Engineer: The target is a serine/threonine protein kinase from Mycolicibacterium insubricum, possibly just one domain: MLPPGIDGNGCAPDTAGSTQPSIVCKGSGTAGDPSRLTLTGAGDKAGLDAAFNQVVNRTKVVLCPGNIQSPGPWRRSAAPQVSAGTLMCGWQDKTPVVAWTDESRLLVVVAEGAPGVDALTALYRWWTTHS

The starting minibinder is: GVENFSPEEKKAYEEAAEIMKDFMPENHAKIIAEQLISNGLYEEIRELLERYKRGELSKKEFVKEVLRVQRENFKVPEQ

Backbone model:
Amino acid sequence: MLPPGIDGNGCAPDTAGSTQPSIVCKGSGTAGDPSRLTLTGAGDKAGLDAAFNQVVNRTKVVLCPGNIQSPGPWRRSAAPQVSAGTLMCGWQDKTPVVAWTDESRLLVVVAEGAPGVDALTALYRWWTTHS
Amino acid sequence: GVENFSPEEKKAYEEAAEIMKDFMPENHAKIIAEQLISNGLYEEIRELLERYKRGELSKKEFVKEVLRVQRENFKVPEQ
Repeated sequence: MLPPGIDGNGCAPDTAGSTQPSIVCKGSGTAGDPSRLTLTGAGDKAGLDAAFNQVVNRTKVVLCPGNIQSPGPWRRSAAPQVSAGTLMCGWQDKTPVVAWTDESRLLVVVAEGAPGVDALTALYRWWTTHS
Repeated sequence: GVENFSPEEKKAYEEAAEIMKDFMPENHAKIIAEQLISNGLYEEIRELLERYKRGELSKKEFVKEVLRVQRENFKVPEQ
């Protein structure tokens, strides 16, 4: 299931030779929504953490807007006592990035936005639209 | 970032990351140490390092205390 603001017709398997399945989706160009979304499945928790760590390693990590821990846990509103995964906000060069894991689904998701001075805030706000 | 740290801040960053890397990926340890020091929590980290050096904290206890400082000072989001 694709997040809001991502056109399913713009998704394709990632052919970069990964041992883990990945899908890259391009955004529709709607302001504030991601311009690109990459979803990577892992086989277990260790693989999930390794895949997420590779994203972190290529990112200039900052706190998420609103003094939010990054990298840090995130939680579903329906189960606020349990961490759902790890969330990170940052910049890859001039590209804002919000990346997270969903541990129950063993997914790493990387959302990239259009560059701009408020772009990380807009992208993070997009991430929060399901809370 | 780290390039803007004073010599004392850089030392605390390096020492904290070195201890924490036994319990988490090294780049994660470095990010946590950098973020705490960059966000006004250098003195908290320095004090924990001194307790570790005096033998009052094991490495595991040091890491637990650093993560407590992080939890107490940054928010955790819901979706």

Every structure and outcome here is a model's prediction, not an experimental result.

The first binder mutant is Lys75Arg+Glu78Tyr. Loop residue Lys75 makes backbone hydrogen bonds with target Asn67 and Gln69 and touches Ile68, while strand residue Glu78 grazes target Arg75, Ser77 and Pro80. Would you keep it or drop it?

Analyst: Either way; predicted binding hardly shifts, so the starting design remains the baseline. The arginine repeats the lysine's contacts, and the tyrosine rests against target Arg75 and Pro80, apparently adding little.

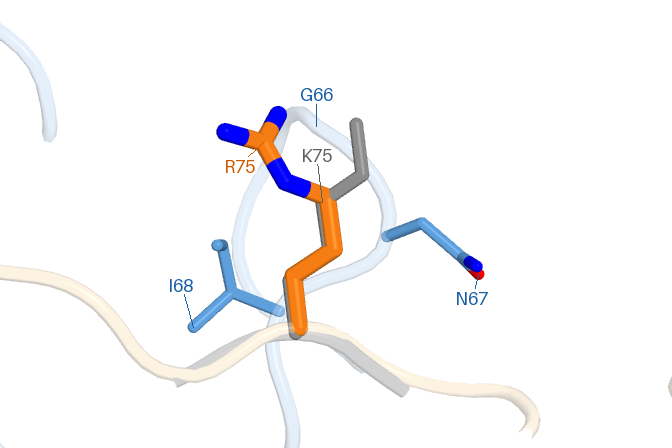
Lys75Arg beside target Gly66, Asn67 and Ile68, with the old side chain gray, the new one orange and target residues blue. Throughout, dashed lines are the polar contacts of just the one model drawn; the text goes by what most predictions agree on, which may be fewer bonds.

Engineer: In Phe74Met+Lys75Pro, the same lysine changes along with its loop neighbor, which lies against target Leu63, Asn67 and Gln69. Is binding stronger or weaker?

Analyst: Weaker, by prediction, and no reliable pose emerges. Methionine may cover that patch less well than a ring, and proline cannot donate a backbone hydrogen bond, but their effects aren't separated.

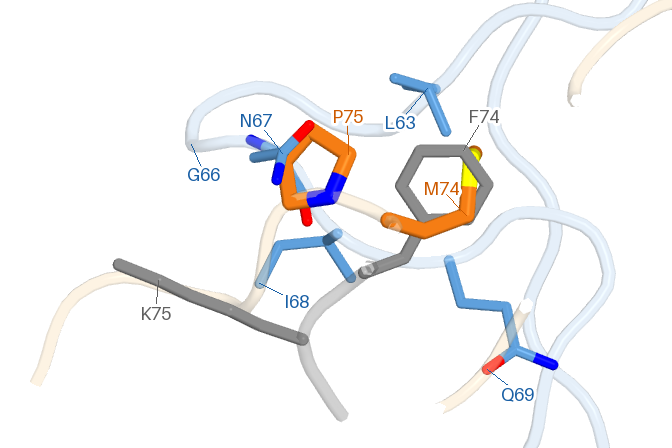
Phe74Met+Lys75Pro, overlaid on the baseline pose, near target Leu63, Asn67, Ile68 and Gln69.

Engineer: Gln35 in helix 2 touches target Leu63 and hydrogen-bonds to the backbone of target Ser70. Arg71 in helix 4 has no steady contact. What does Gln35Ala+Arg71Asn do to binding?

Analyst: Predicted binding weakens, and the binder's placement is uncertain. Alanine cannot supply glutamine's side-chain hydrogen bond, which may matter, though asparagine could also unsettle helix 4.

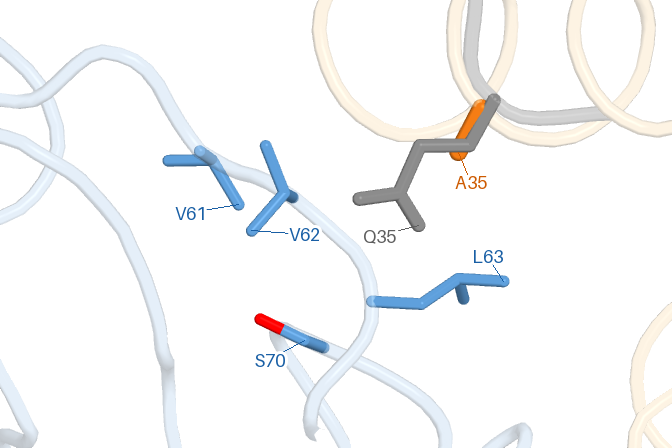
Gln35Ala, overlaid on the baseline pose, near target Leu63 and Ser70.

Engineer: Asn27 in helix 2 hydrogen-bonds to target Asn53, and Gln70 in helix 4 bonds to and leans on target Gln69. Keep or drop Asn27Ser+Gln70Ser?

Analyst: Either way; modelled binding is similar, and the baseline stays. Both serines preserve those bonds, and Ser27 adds one to target Asn57. Binder His28 gains target Phe52 and Val56, and binder Ile31 gains target Pro71, but binder Lys75 loses target Ile68 and Gln69. These shifts may cancel.

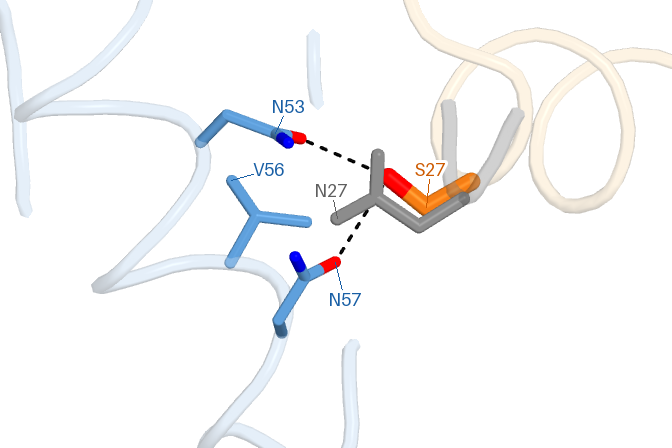
Asn27Ser beside target Asn53, Val56 and Asn57.

Engineer: Asn27Glu+Gln70Met replaces the same two partners of target Asn53 and Gln69. Stronger or weaker?

Analyst: Weaker in the prediction, with no dependable pose. Unlike serine, methionine is poorly suited to hydrogen bonding, while glutamate adds length and charge. Either could disturb these polar contacts.

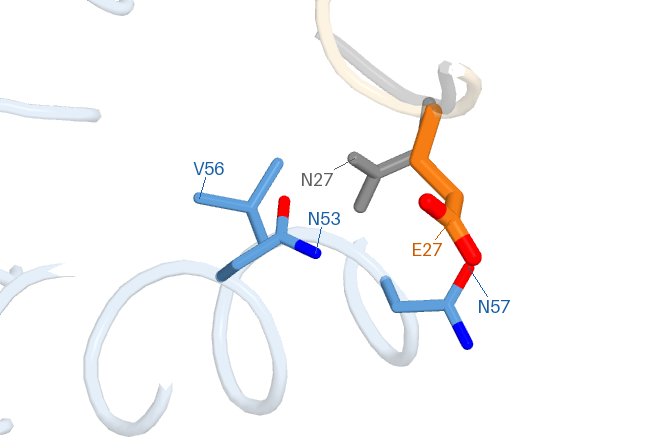
Asn27Glu, overlaid on the baseline pose, near target Asn53 and Asn57.

Engineer: Pro77, in the binder's strand, sits against target Ile68, Trp74 and Trp127 and pairs with the backbone of target Arg75. Binder Glu78 makes only glancing contact. What consequence does Pro77Ala+Glu78Gln have?

Analyst: Predicted binding becomes much stronger, and this mutant becomes the baseline. Ala77 loses target Ile68 but keeps both tryptophans and the backbone pairing, while Gln78 touches and hydrogen-bonds to target Ser77. Removing proline may let the strand pair more comfortably, though the new bond could also contribute.

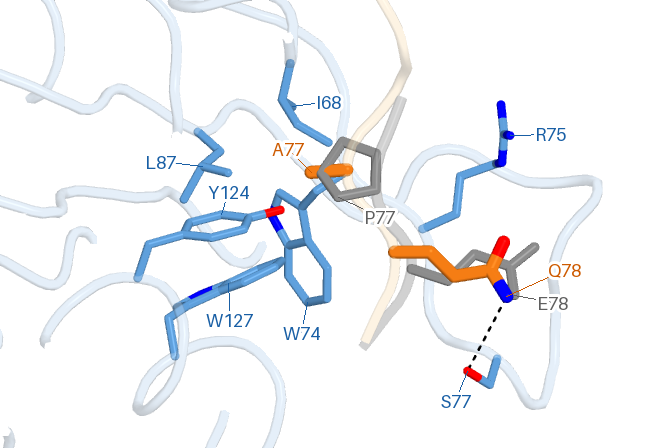
Pro77Ala+Glu78Gln beside target Trp74, Arg75, Ser77 and Trp127.

Engineer: Binder Asn27 now bonds to target Asn53 and Asn57, and Ala77 meets the two target tryptophans. Would you keep Asn27Asp+Ala77Phe?

Analyst: Drop it; computed binding suffers badly, and the pose is unresolved. Phenylalanine may be too bulky beside the tryptophans, and aspartate's side chain cannot donate hydrogen bonds as asparagine's does.

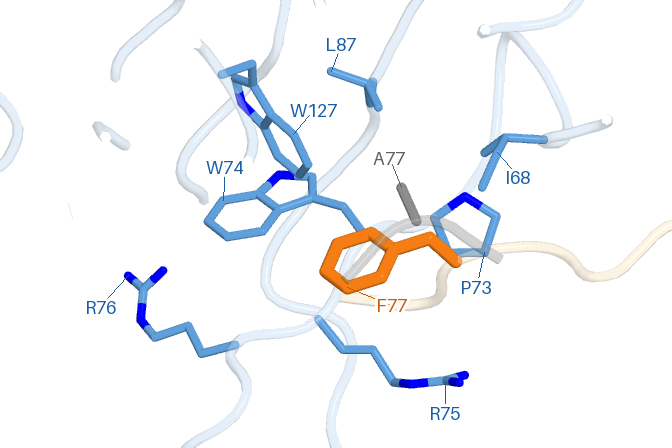
Ala77Phe, overlaid on the baseline pose, near target Ile68, Trp74 and Trp127.

Engineer: Lys75Leu+Ala77Ser changes that alanine and the lysine running along target Asn67, Ile68 and Gln69. Which word fits, stronger or weaker?

Analyst: Weaker, by a large predicted margin, with no trustworthy pose. Serine is small, but its hydroxyl may be unwelcome against the tryptophans. The leucine could also be responsible.

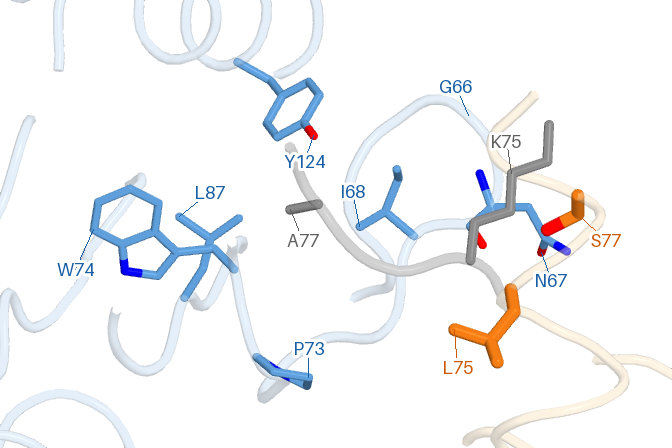
Lys75Leu+Ala77Ser, overlaid on the baseline pose, near target Asn67, Ile68 and Trp74.

Engineer: Binder Gln35 links target Leu63 and Ser70, while Phe74 now rests on target Leu63 and Gln69. How does Gln35Asn+Phe74Trp affect binding?

Analyst: It is predicted to weaken. Asn35 keeps the bond to target Ser70 but no longer reaches Leu63. The new tryptophan keeps the ring's contacts and adds target Asn67, yet binder Gln70 loses its bond to target Gln69. The shorter amide may leave a gap, or the larger ring may displace a neighbor.

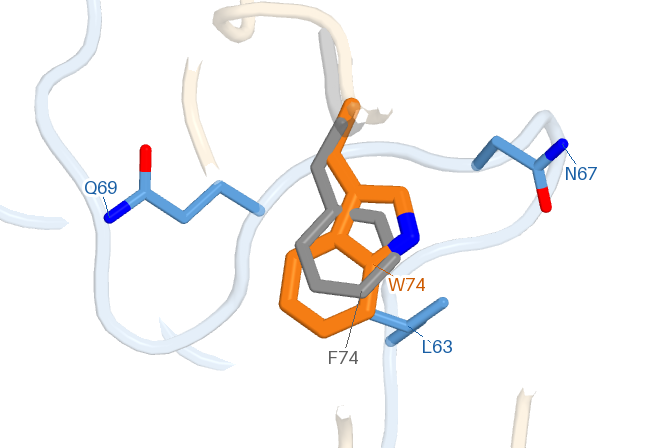
Phe74Trp beside target Leu63, Asn67 and Gln69.

Engineer: Asn39 in helix 2 just brushes target Leu63, and Asn73 in helix 4 bonds through its backbone to target Asn67. Keep or drop Asn39Gln+Asn73Phe?

Analyst: Drop it; predicted binding falls sharply, and the binder cannot be placed reliably. The modest original contacts don't explain so large a loss.

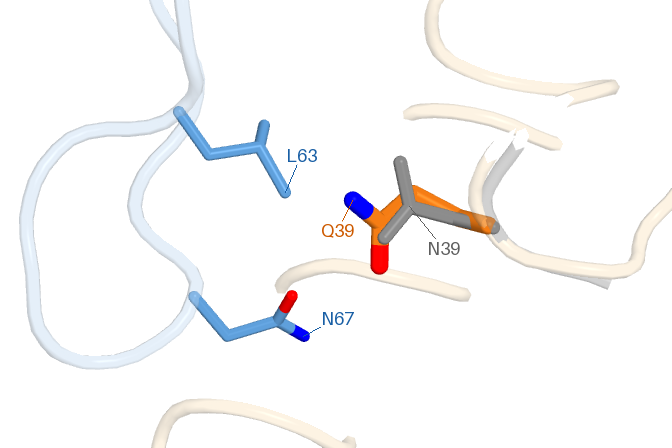
Asn39Gln, overlaid on the baseline pose, near target Leu63 and Asn67.

Engineer: Gln35Glu+Ala77Val alters the glutamine bonded to target Ser70 and the alanine against target Trp74 and Trp127. Stronger or weaker?

Analyst: Far weaker, as modelled, and the new contacts are uncertain. Glutamate cannot donate a hydrogen bond to a backbone carbonyl, and branched valine may crowd the tryptophans.

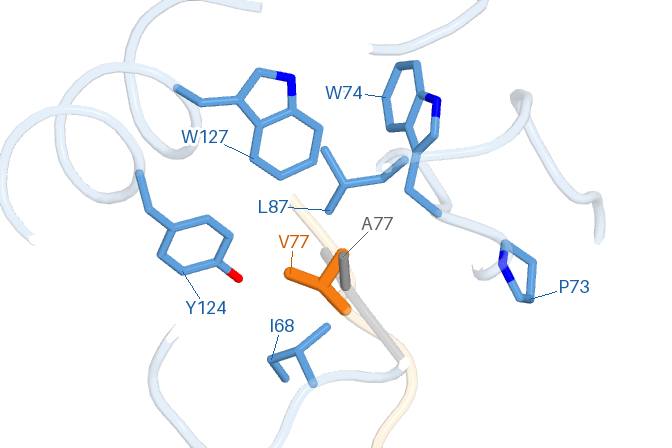
Ala77Val beside target Ile68, Trp74 and Trp127.

Engineer: Binder Gln70 bonds to and touches target Gln69, while Lys75 pairs with target Asn67 and Gln69 and touches Ile68. What follows from Gln70Arg+Lys75Pro?

Analyst: Predicted binding becomes much stronger, making this the new baseline. Arg70 retains target Gln69 and adds a hydrogen bond to the backbone of target Pro71. Pro75 keeps target Ile68 and Gln69, though it and binder Asn73 lose their bonds to target Asn67. Binder His28 now touches target Pro71, and Phe74 trades packing against target Gln69 for a backbone bond. Arginine's reach plausibly helps. Since proline is tolerated here, Phe74Met looks the likelier cause of the earlier loss, although the background differs.

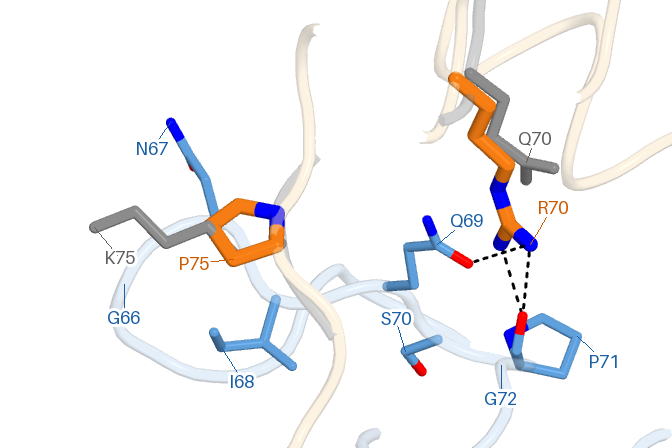
Gln70Arg+Lys75Pro beside target Asn67, Ile68, Gln69 and Pro71.

Engineer: Asn27Met+Phe74Lys replaces the partner of target Asn53 and Asn57 and the ring covering target Leu63. Would you keep it or drop it?

Analyst: Drop it; expected binding suffers greatly, with no clear pose. Methionine lacks the amide that bonds to the asparagines, and lysine brings charge to a hydrophobic contact, so both are suspects.

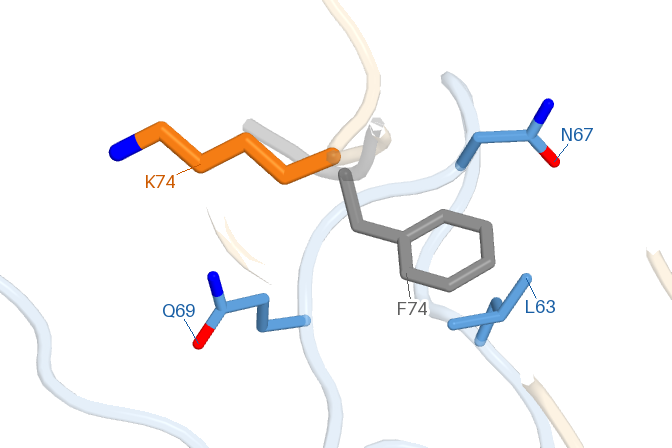
Phe74Lys, overlaid on the baseline pose, near target Leu63, Asn67 and Gln69.

Engineer: His28 in helix 2 bonds to target Asn53 and touches Pro71, and binder Gln35 still meets target Leu63 and Ser70. Is His28Glu+Gln35Glu stronger or weaker?

Analyst: Much weaker, the prediction says, and no pose is convincing. Both positions lose potential hydrogen-bond donors and gain negative charge, which may suit this uncharged patch poorly. Gln35Glu has now appeared in two large losses, though never alone.

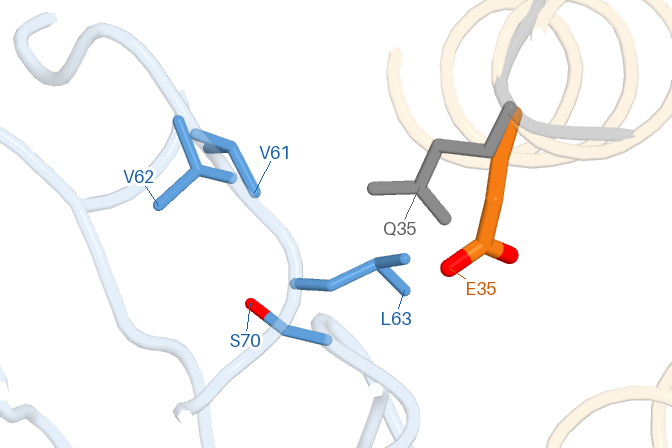
Gln35Glu, overlaid on the baseline pose, near target Leu63 and Ser70.

Engineer: Binder Pro75 contacts target Ile68 and Gln69, and Gln78 bonds to target Ser77. What consequence does restoring the original residues with Pro75Lys+Gln78Glu have?

Analyst: Essentially none for predicted binding, so the baseline stays. The lysine regains its backbone bond to target Asn67, while the glutamate touches target Ser77 without a hydrogen bond. This mutant differs from the start only by Gln70Arg+Pro77Ala, so that pair appears sufficient for the overall gain.

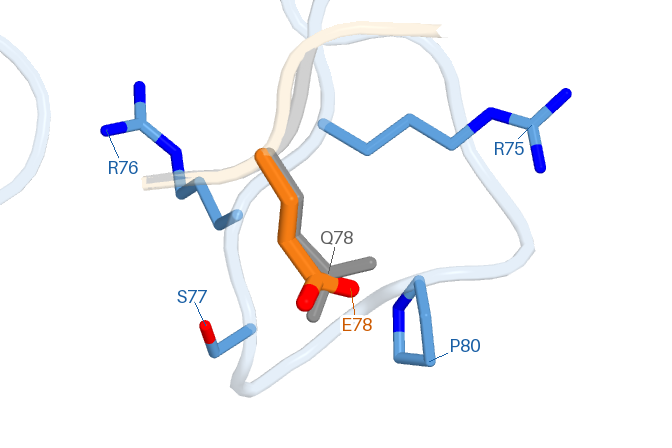
Gln78Glu beside target Arg75, Arg76, Ser77 and Pro80.

Engineer: Ile31 in helix 2 nestles against target Val61 and Pro71, and binder Ala77 still meets the target tryptophans. Keep or drop Ile31Leu+Ala77Leu?

Analyst: Drop it; modelled binding is far weaker, and the contacts cannot be trusted. Crowding at binder position 77 would fit the phenylalanine and valine mutants, although reshaping position 31 may also cost something.

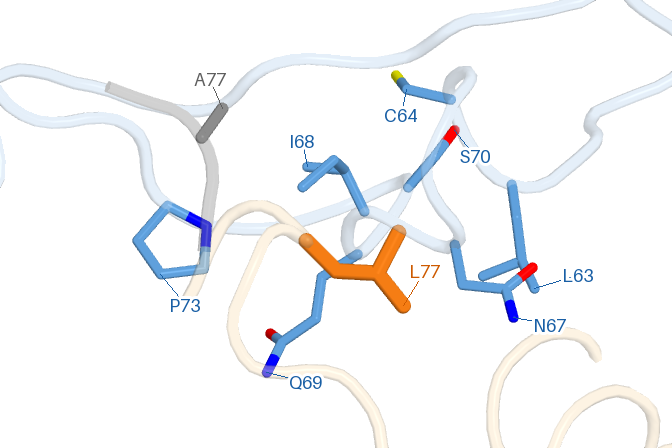
Ala77Leu, overlaid on the baseline pose, with target Ile68, Gln69 and Pro73.

Engineer: Which design comes out best overall?

Analyst: The one carrying Gln70Arg+Lys75Pro+Pro77Ala+Glu78Gln. It is predicted to bind far better than the start, with a confidently modelled interface: GVENFSPEEKKAYEEAAEIMKDFMPENHAKIIAEQLISNGLYEEIRELLERYKRGELSKKEFVKEVLRVRRENFPVAQQ

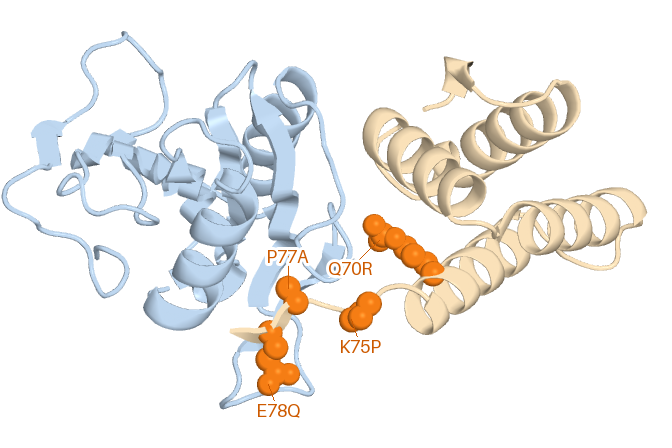
The final complex, with the target pale blue, the binder pale orange and side chains that differ from the start as orange spheres.

Engineer: What does this target want from a binder?

Analyst: The predictions favor a binder tail that pairs backbone to backbone with target Gln69, Arg75 and Ser77. Within it, small, nonpolar Ala77 fits against target Trp74 and Trp127. Binder Gln79 also meets both tryptophans and bonds to target Ser131, though it is never varied. Binder positions 75 and 78 allow some choice.

Nearby, the predictions favor a long hydrogen-bond donor, Arg70, reaching target Gln69 and Pro71, and Phe74 covering target Leu63. Along helix 2, they favor neutral polar Asn27, or perhaps serine, facing target Asn53 and Asn57, with His28 alongside. Hydrophobic Ile31 sits against target Val61 and Pro71, and Gln35 is long enough to span target Leu63 and Ser70.

They disfavor larger or polar replacements for binder Ala77, acidic residues at 27, 28 or 35, shortening Gln35, replacing Phe74, and Asn39Gln+Asn73Phe. Because the mutations come in pairs, each single-position preference remains an inference.